A binder for this site on a bacterial DUF1798 domain-containing protein has to meet two kinds of chemistry at once. Aromatic and aliphatic side chains lie on the target's helices among lysines, an arginine and several acids, so covering the nonpolar surface risks taking water away from charged neighbours.

The target sequence is MDVMSLKADTNKLKRLIDERHQRFLNTEGPVDKKSYDFFNQVKKETDPMFRLTNEWVKEAEAFVKDRKTNVHPNQVKSTHENIEMIILHSYYLDVHRKRFKELYQSSHYVLDMVLDDLEQNEKSSL

The starting design, a 93-residue minibinder, is PTRRERLEAELDRVTYAALLLFFRLRALIATGNNIDGIAETAERLSAAADRMEELIEELGHIPPSDAQFYGQLIHDAKQAIAKGRAVVRRARG

The two are predicted to dock like this:
């Protein structure tokens, strides 16, 4: 798997979840969760976000499968799922701030571990 | 909670599961490079859409705007499922 692509995508995800966290904090509810127009807005805006996390998880799983890394494959899978939830919760505003913060912090923790493991891999493979 | 309240709560839970699965499936189809993921997600979404239909039927009456939303989500889900299944068939045939 291309480690340069994984590094770029990991940094993009860190920026994405920062932006989603700010949207969650700054968007006043309630939202009309059953609005047809809102559903279509969410589809249009989130398509690139879901594509990004789908690419990241495939890259990260391939990276950790071939190597002894500090990040565990289960952490990669759970972080992918947490990011999907962050994306949707940032629109539907349907969790407490404490839960959103837990998803956000846990995701950053794993994303940072991936970056650290990539740095260690770069030193070893050169 | 009343029977109706329990059904509404379950419909809410299943609806959010379906939303997540729908958006995941949409993105997996668009990239097209994870056939097993498409197959698994399509089947989970199919089960969630079926459960939504069951709960809507049991509730018997739903505000028109809610009914429009549920109908659109189920319709879009079924389209995505069919598309995903077609992609899987081509890749595995």
């Amino acid at each position: 798997m291309d480690v340069m692509s994984l590094k770029a995508d990991t940094n993009k995800l860190k920026r994405l979840i920062d932006e989603r966290h700010q949207r969650f904090l700054n968007t006043e509810g309630p939202v009309d969760k059953k609005s047809y127009d809102f559903f279509n807005q969410v589809k249009k805006e989130t398509d690139p976000m879901f594509r990004l996390t789908n690419e990241w998880v495939k890259e990260a799983e391939a990276f950790v499968k071939d190597r002894k890394t500090n990040v565990h494959p289960n952490q990669v899978k759970s972080t992918h799922e947490n990011i999907e939830m962050i994306i949707l919760h940032s629109y539907y505003l349907d969790v407490h701030r404490k839960r959103f913060k837990e998803l956000y912090q846990s995701s950053h923790y794993v994303l940072d571990m991936v970056l650290d493991d990539l740095e260690q891999n770069e030193k070893s493979s050169l | 909670p009343t029977r109706r309240e329990r059904l509404e709560a379950e419909l809410d839970r299943v609806t959010y599961a379906a939303l997540l699965l729908f958006f995941r499936l949409r993105a997996l189809i668009a990239t097209g490079n994870n056939i097993d993921g498409i197959a698994e997600t399509a089947e989970r979404l199919s089960a969630a859409a079926d459960r939504m239909e069951e709960l809507i039927e049991e509730l018997g009456h739903i505000p028109p705007s809610d009914a429009q939303f549920y109908g659109q989500l189920i319709h879009d889900a079924k389209q995505a499922i069919a598309k995903g299944r077609a992609v899987v068939r081509r890749a595995r045939g």

All structures and binding outcomes described here are computational predictions, based on a model's assessment of the interface rather than on measurement.

At the start, the binder's first helix lies across target F39, F50, L88 and Y92 and the charged residues around them, while its third helix meets target K34, Y36, F39 and K43. Each design makes one swap in the running best, initially the starting design, and is compared with it.

The first swap is Y70F, in the binder's third helix, where the tyrosine forms a hydrogen bond with target K34. Predicted binding is essentially unchanged, and the swap is not kept. The phenylalanine only grazes that lysine, which suggests that the hydroxyl and its hydrogen bond contribute little.

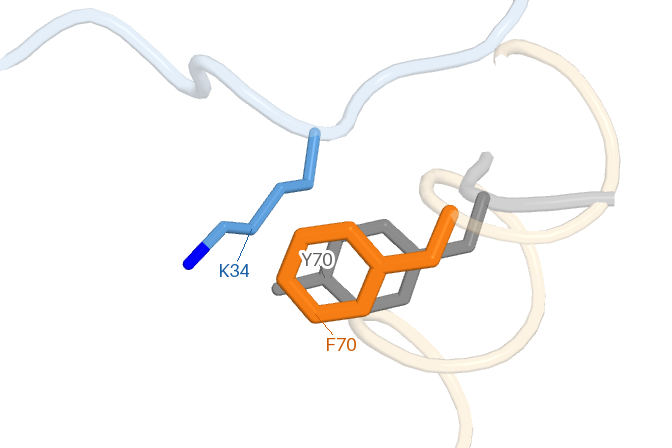
Y70F beside target K34, with the old side chain in gray, the new one in orange and the target residue in blue. These views use one predicted model apiece and draw its polar contacts as dashes; the text follows the consensus of the predictions, so the two can differ.

L20K places a charge in the first helix, where the leucine rests against target E84 and L88. The design performs about as well in silico and is set aside. The lysine keeps both contacts and adds a salt bridge to target E81. Its methylene chain plausibly stands in for leucine, while the cost of desolvating the charges may cancel the benefit of pairing them.

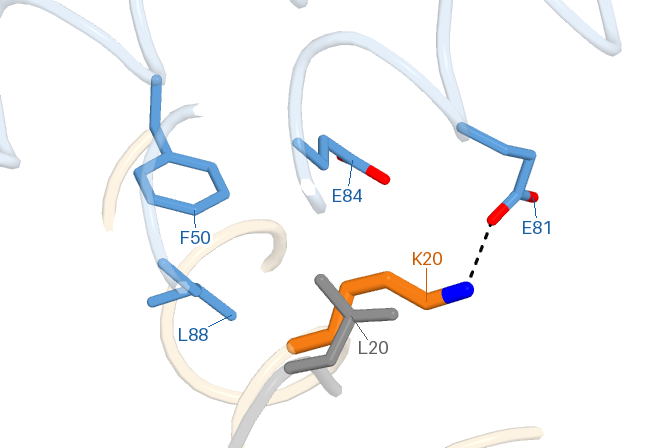
L20K among target F50, E81, E84 and L88.

Y70E offers target K34 a carboxylate in place of the tyrosine's hydrogen-bonding hydroxyl. This is a far poorer predicted binder, and it is discarded. It cannot be placed reliably on the target, so no new contacts can be described. Since phenylalanine is tolerated here, the likely trouble is loss of the ring, introduction of the charge, or both.

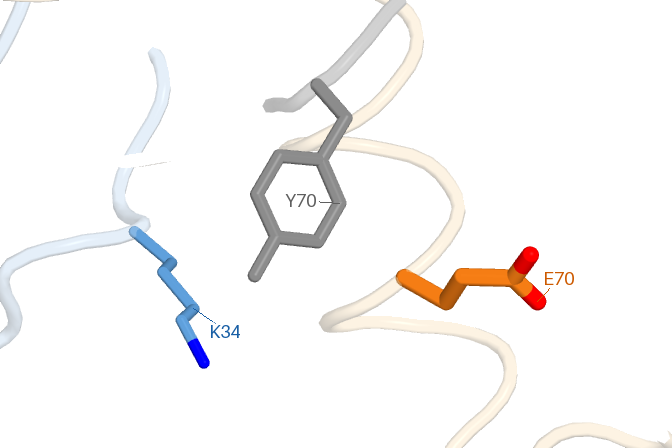
Y70E laid onto the earlier design's pose, next to target K34.

In the first helix, D12E lengthens an acidic side chain that only brushes target K34. The swap is expected neither to help nor to hurt, and is not adopted. The glutamate reaches target K33 to form a salt bridge, while binder Y70 loses its hydrogen bond to target K34. Such polar contacts with a loop may be worth little in competition with water.

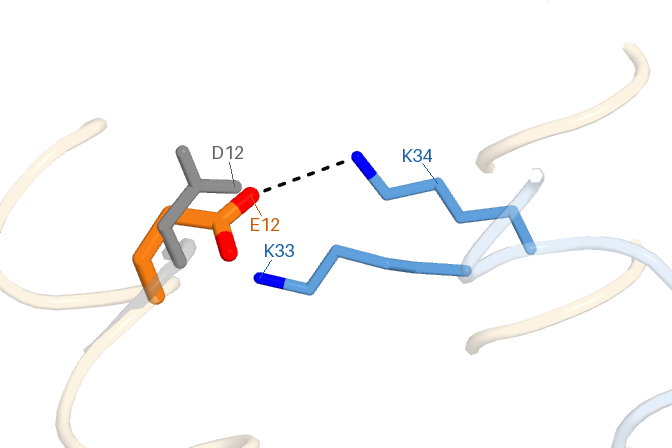
D12E with target K33 and K34.

D66R reverses the charge of a third-helix aspartate that lies against target K34 and forms a salt bridge with it. Predicted binding stays about level, so the aspartate remains. The arginine still contacts the lysine despite their like charges, and binder D12 takes up a salt bridge to it, which may compensate.

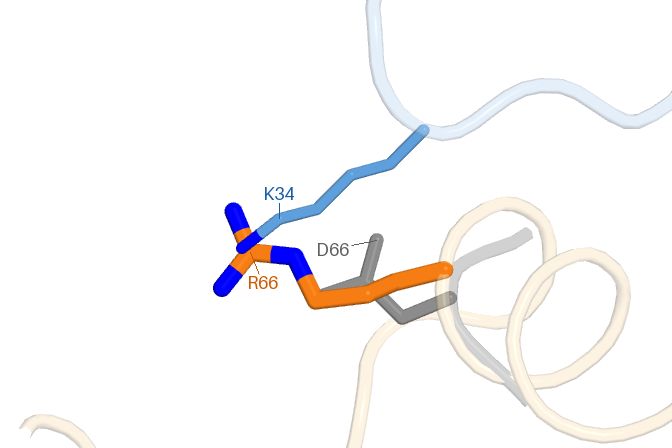
D66R next to target K34.

R26P puts a proline in the first helix, removing the arginine's salt bridge to target D47. The design roughly matches the running best in silico without replacing it. Proline makes no lasting target contact, while binder Y16 gains contact with target M85 and binder L20 with target F50. The salt bridge appears dispensable, although the contacts do not explain why a residue that usually disrupts helices is tolerated.

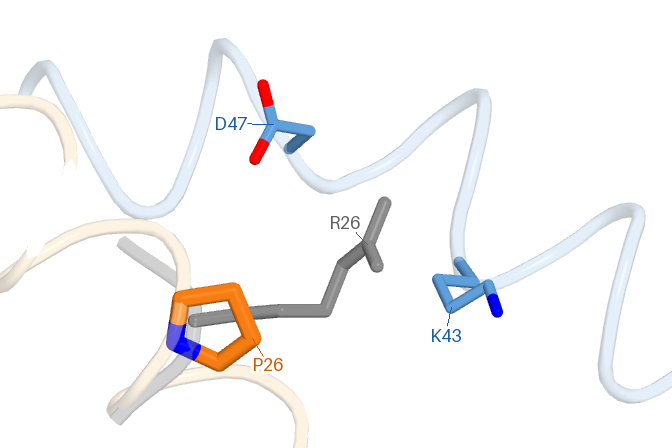
R26P with target K43 and D47.

F23W enlarges a first-helix ring that nestles among target F39, V42, K43, F50 and L88. The swap is predicted to impair binding and is rejected. Tryptophan keeps most of these neighbours but trades target F50 for Y92, and binder A27 and N33 lose their packing against target R51 and K58, respectively. The larger ring probably fits the hollow less well and shifts the helix.

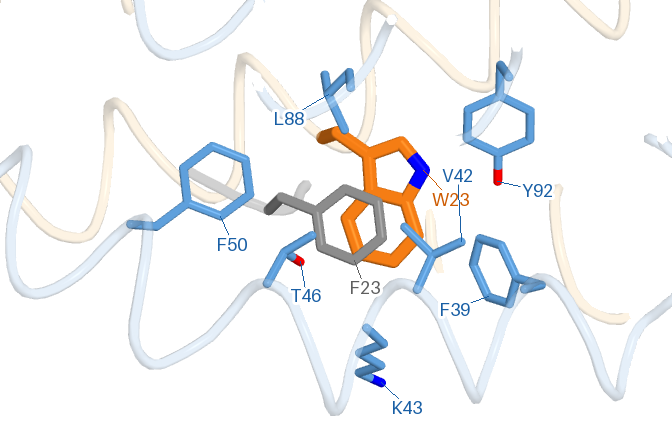
F23W among target F39, V42, K43, F50, L88 and Y92.

E40D shortens a glutamate in the binder's second helix that has no persistent contact with the target. There is no appreciable change in predicted binding, and the swap is left behind. The aspartate also stays clear of the target, consistent with a conservative change outside the interface.

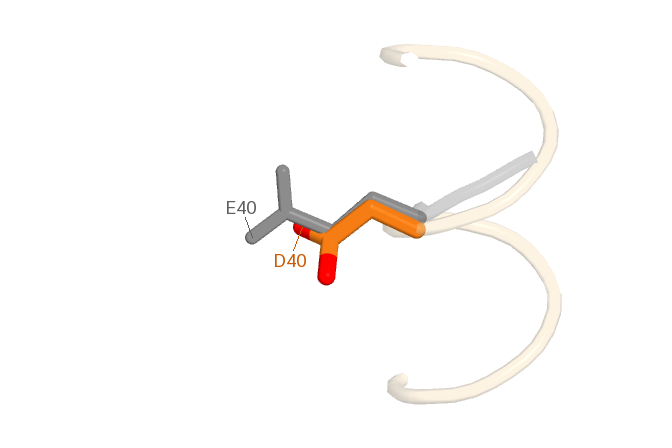
E40D, with no target residue close enough to be drawn.

Y16M exchanges a first-helix tyrosine, in only marginal contact with target D94, for a flexible nonpolar side chain. The design is a far better predicted binder and becomes the running best. Methionine settles against target Y92 and D94; elsewhere, binder A30 meets target R51, and binder Y70 gives up its hydrogen bond to target K34. The slender thioether chain can probably follow the surface of the target's aromatic ring more closely than a rigid phenol can.

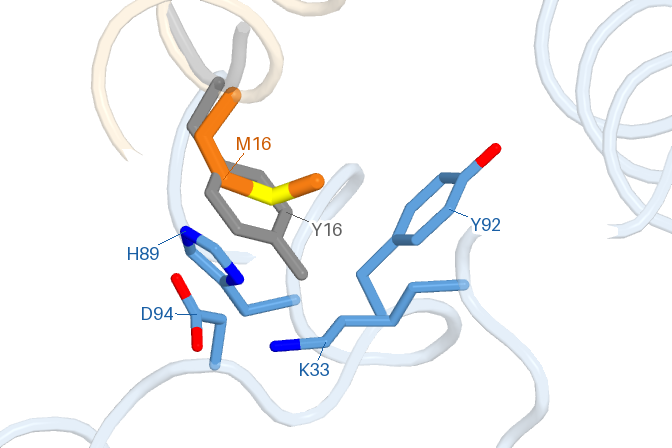
Y16M with target K33, H89, Y92 and D94.

With M16 now carried forward, Y70Q replaces the binder ring that leans on target K34 with a neutral amide. Predicted binding is greatly reduced, and the tyrosine stays. No dependable arrangement of the complex emerges. Because glutamine and glutamate both fare badly whereas phenylalanine does not, loss of the ring is a better explanation than charge. The ring may support the binder's own helix packing, though the target contacts cannot establish this.

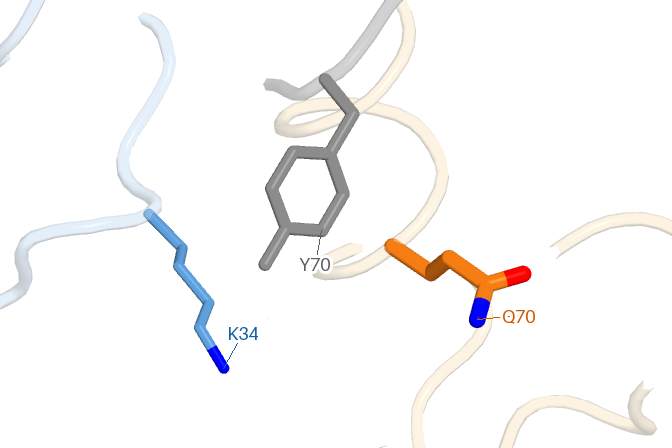
Y70Q laid onto the earlier design's pose, beside target K34.

F22Q introduces an amide in the first helix, where the phenylalanine lies against target F39 and K43. The computed outcome is about the same, and the running best stands. Glutamine only skims those residues, and contacts shift elsewhere, with binder R24 gaining a backbone hydrogen bond to target N54 and contact with target H80. Either this ring matters little or the rearrangement makes up for it.

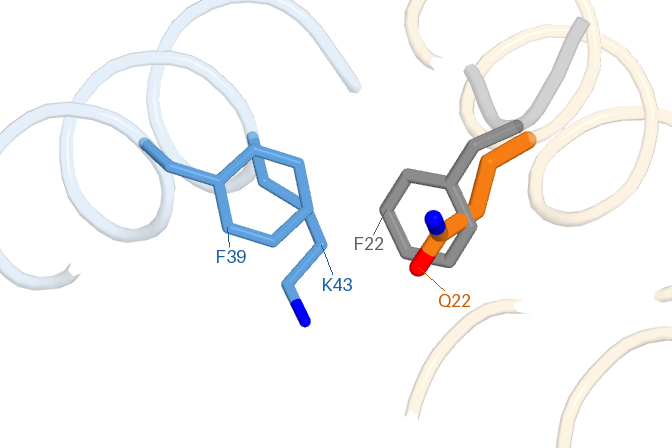
F22Q with target F39 and K43.

F23S substitutes a small polar side chain for the binder ring enclosed by target F39, V42, K43, F50 and L88. The design underperforms in silico and is dropped. Of those target residues, serine reaches only F50. It presumably leaves the nonpolar hollow underfilled, a loss that a new hydrogen bond from binder N33 to target E55 does not repay.

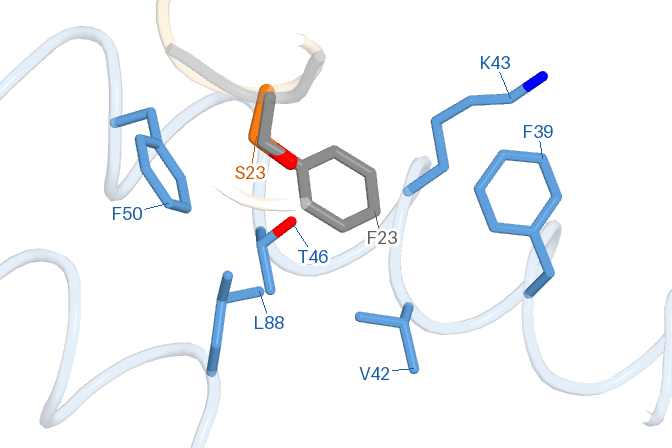
F23S among target F39, V42, K43, F50 and L88.

F23V replaces the same ring, in the same cluster of target side chains, with a small branched hydrocarbon. This swap is expected to hurt severely and is not retained. Valine likewise touches only target F50, so nonpolar character alone seems insufficient. The contacts do not explain why it fares worse than serine, although branching at the beta carbon may sit awkwardly in this helix.

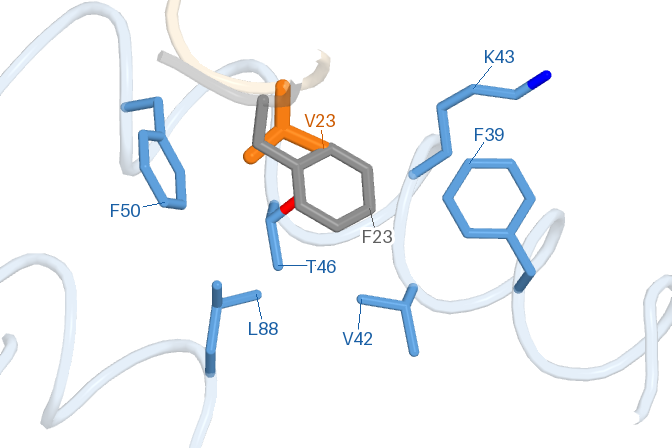
F23V with target F39, V42, K43, F50 and L88.

F23L tries a longer aliphatic side chain where the phenylalanine spans target F39, V42, K43, F50 and L88. The result is a poorer predicted binder, so the ring is kept. Leucine contacts target K43 and F50 but misses the rest. Taken with tryptophan, serine and valine, this suggests a hollow suited to the particular size and flat shape of a phenyl ring.

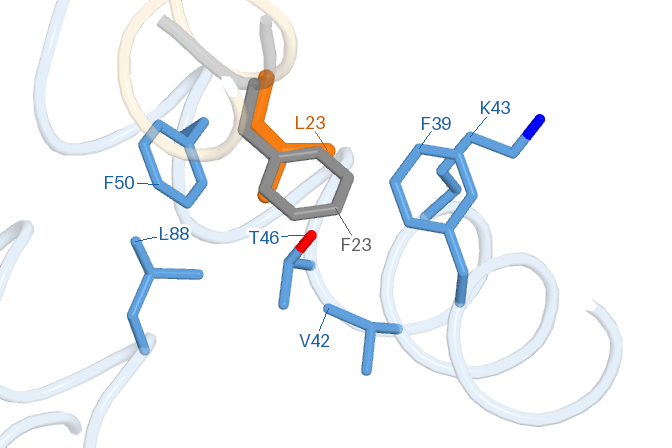
F23L surrounded by target F39, V42, K43, F50 and L88.

L19I moves the branch point of a first-helix side chain that sits against target F39 and Y92. Predicted binding is improved, and this design becomes the running best. Isoleucine keeps both partners, and the differences appear elsewhere. Binder M16 moves from target D94 to L88, binder F69 moves from target F39 to Y36, binder D76 gains a hydrogen bond to target Y36, and binder Y70 no longer rests on target K34. The altered shape may seat both helices more favorably, but no single new contact can be given the credit.

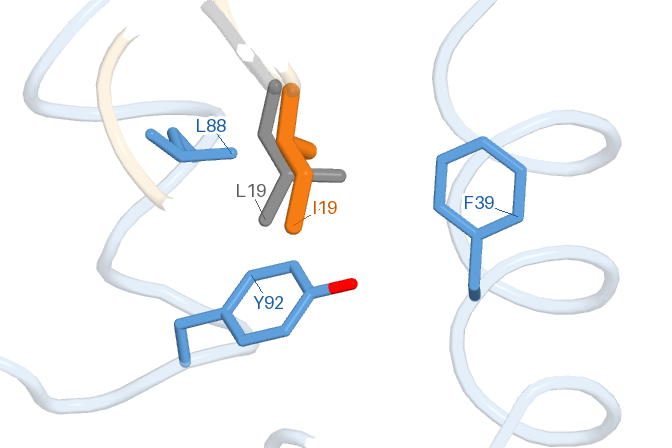
L19I with target F39, L88 and Y92.

In the binder now carrying M16 and I19, T31A trims a threonine near the end of the first helix that lightly touches target R51 and E55. The swap is predicted to impair binding, and the threonine is retained. Alanine has no consistent contact with the target. A small polar contribution may be lost, but such faint contacts do not fully explain the outcome.

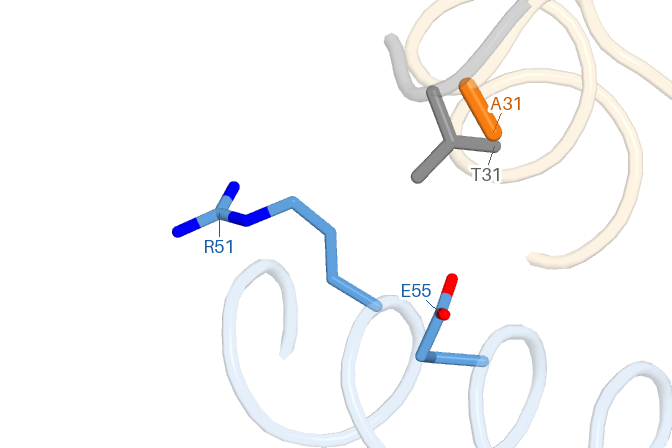
T31A beside target R51 and E55.

A77F adds a ring in the third helix, where the alanine makes no sustained target contact. Predicted binding hardly moves, and the swap is not carried forward. The phenylalanine just reaches target F39, probably burying too little surface to matter.

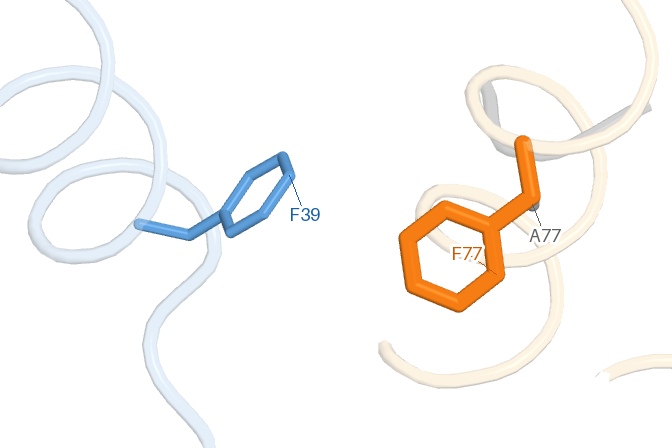
A77F near target F39.

R26N removes a first-helix arginine that pairs with target D47 while lying against the like-charged target K43. The design is on a par with the running best in silico and does not displace it. Asparagine makes only glancing contact with that lysine, while binder R24 gains contacts and binder M16 and I19 lose some. As with proline, relief of the repulsion may offset the lost salt bridge.

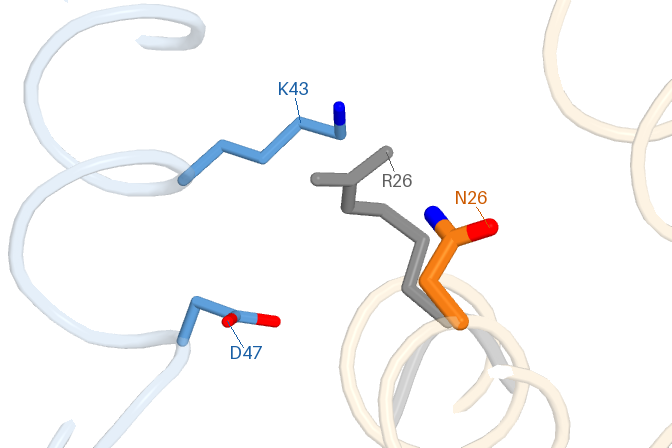
R26N with target K43 and D47.

The best design overall carries Y16M and L19I. It is a far better predicted binder than the starting design, and its interface is modelled with confidence.

Its sequence is PTRRERLEAELDRVTMAAILLFFRLRALIATGNNIDGIAETAERLSAAADRMEELIEELGHIPPSDAQFYGQLIHDAKQAIAKGRAVVRRARG

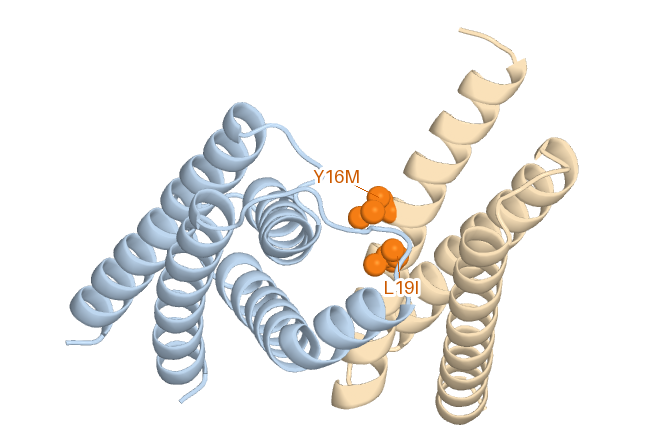
The whole final complex, with the target in pale blue, the binder in pale orange and the side chains changed by Y16M and L19I as orange spheres.

The predictions favor a binder whose first helix presents a closely fitted nonpolar face. At its centre, position 23 is best served by phenylalanine, which spans target F39, V42, K43, F50 and L88; both the larger ring and the smaller side chains tried there reduce predicted binding. Nearby, flexible methionine at binder position 16 and isoleucine at 19 together cover target Y92, L88 and F39. The predictions also favor an aromatic ring at binder position 70, with or without its hydroxyl, and threonine over alanine at 31, although direct contacts explain neither preference well.

Binder positions 12, 20, 22, 26, 40, 66 and 77 tolerate the swaps tried, each on its own, and salt bridges made or broken at these positions bring little change in predicted binding. The changes to avoid are resizing binder F23, replacing the ring at 70 with an acid or an amide, and trimming T31 to alanine. On this target, the modelled gains come from refining the shape of side chains over the nonpolar patch.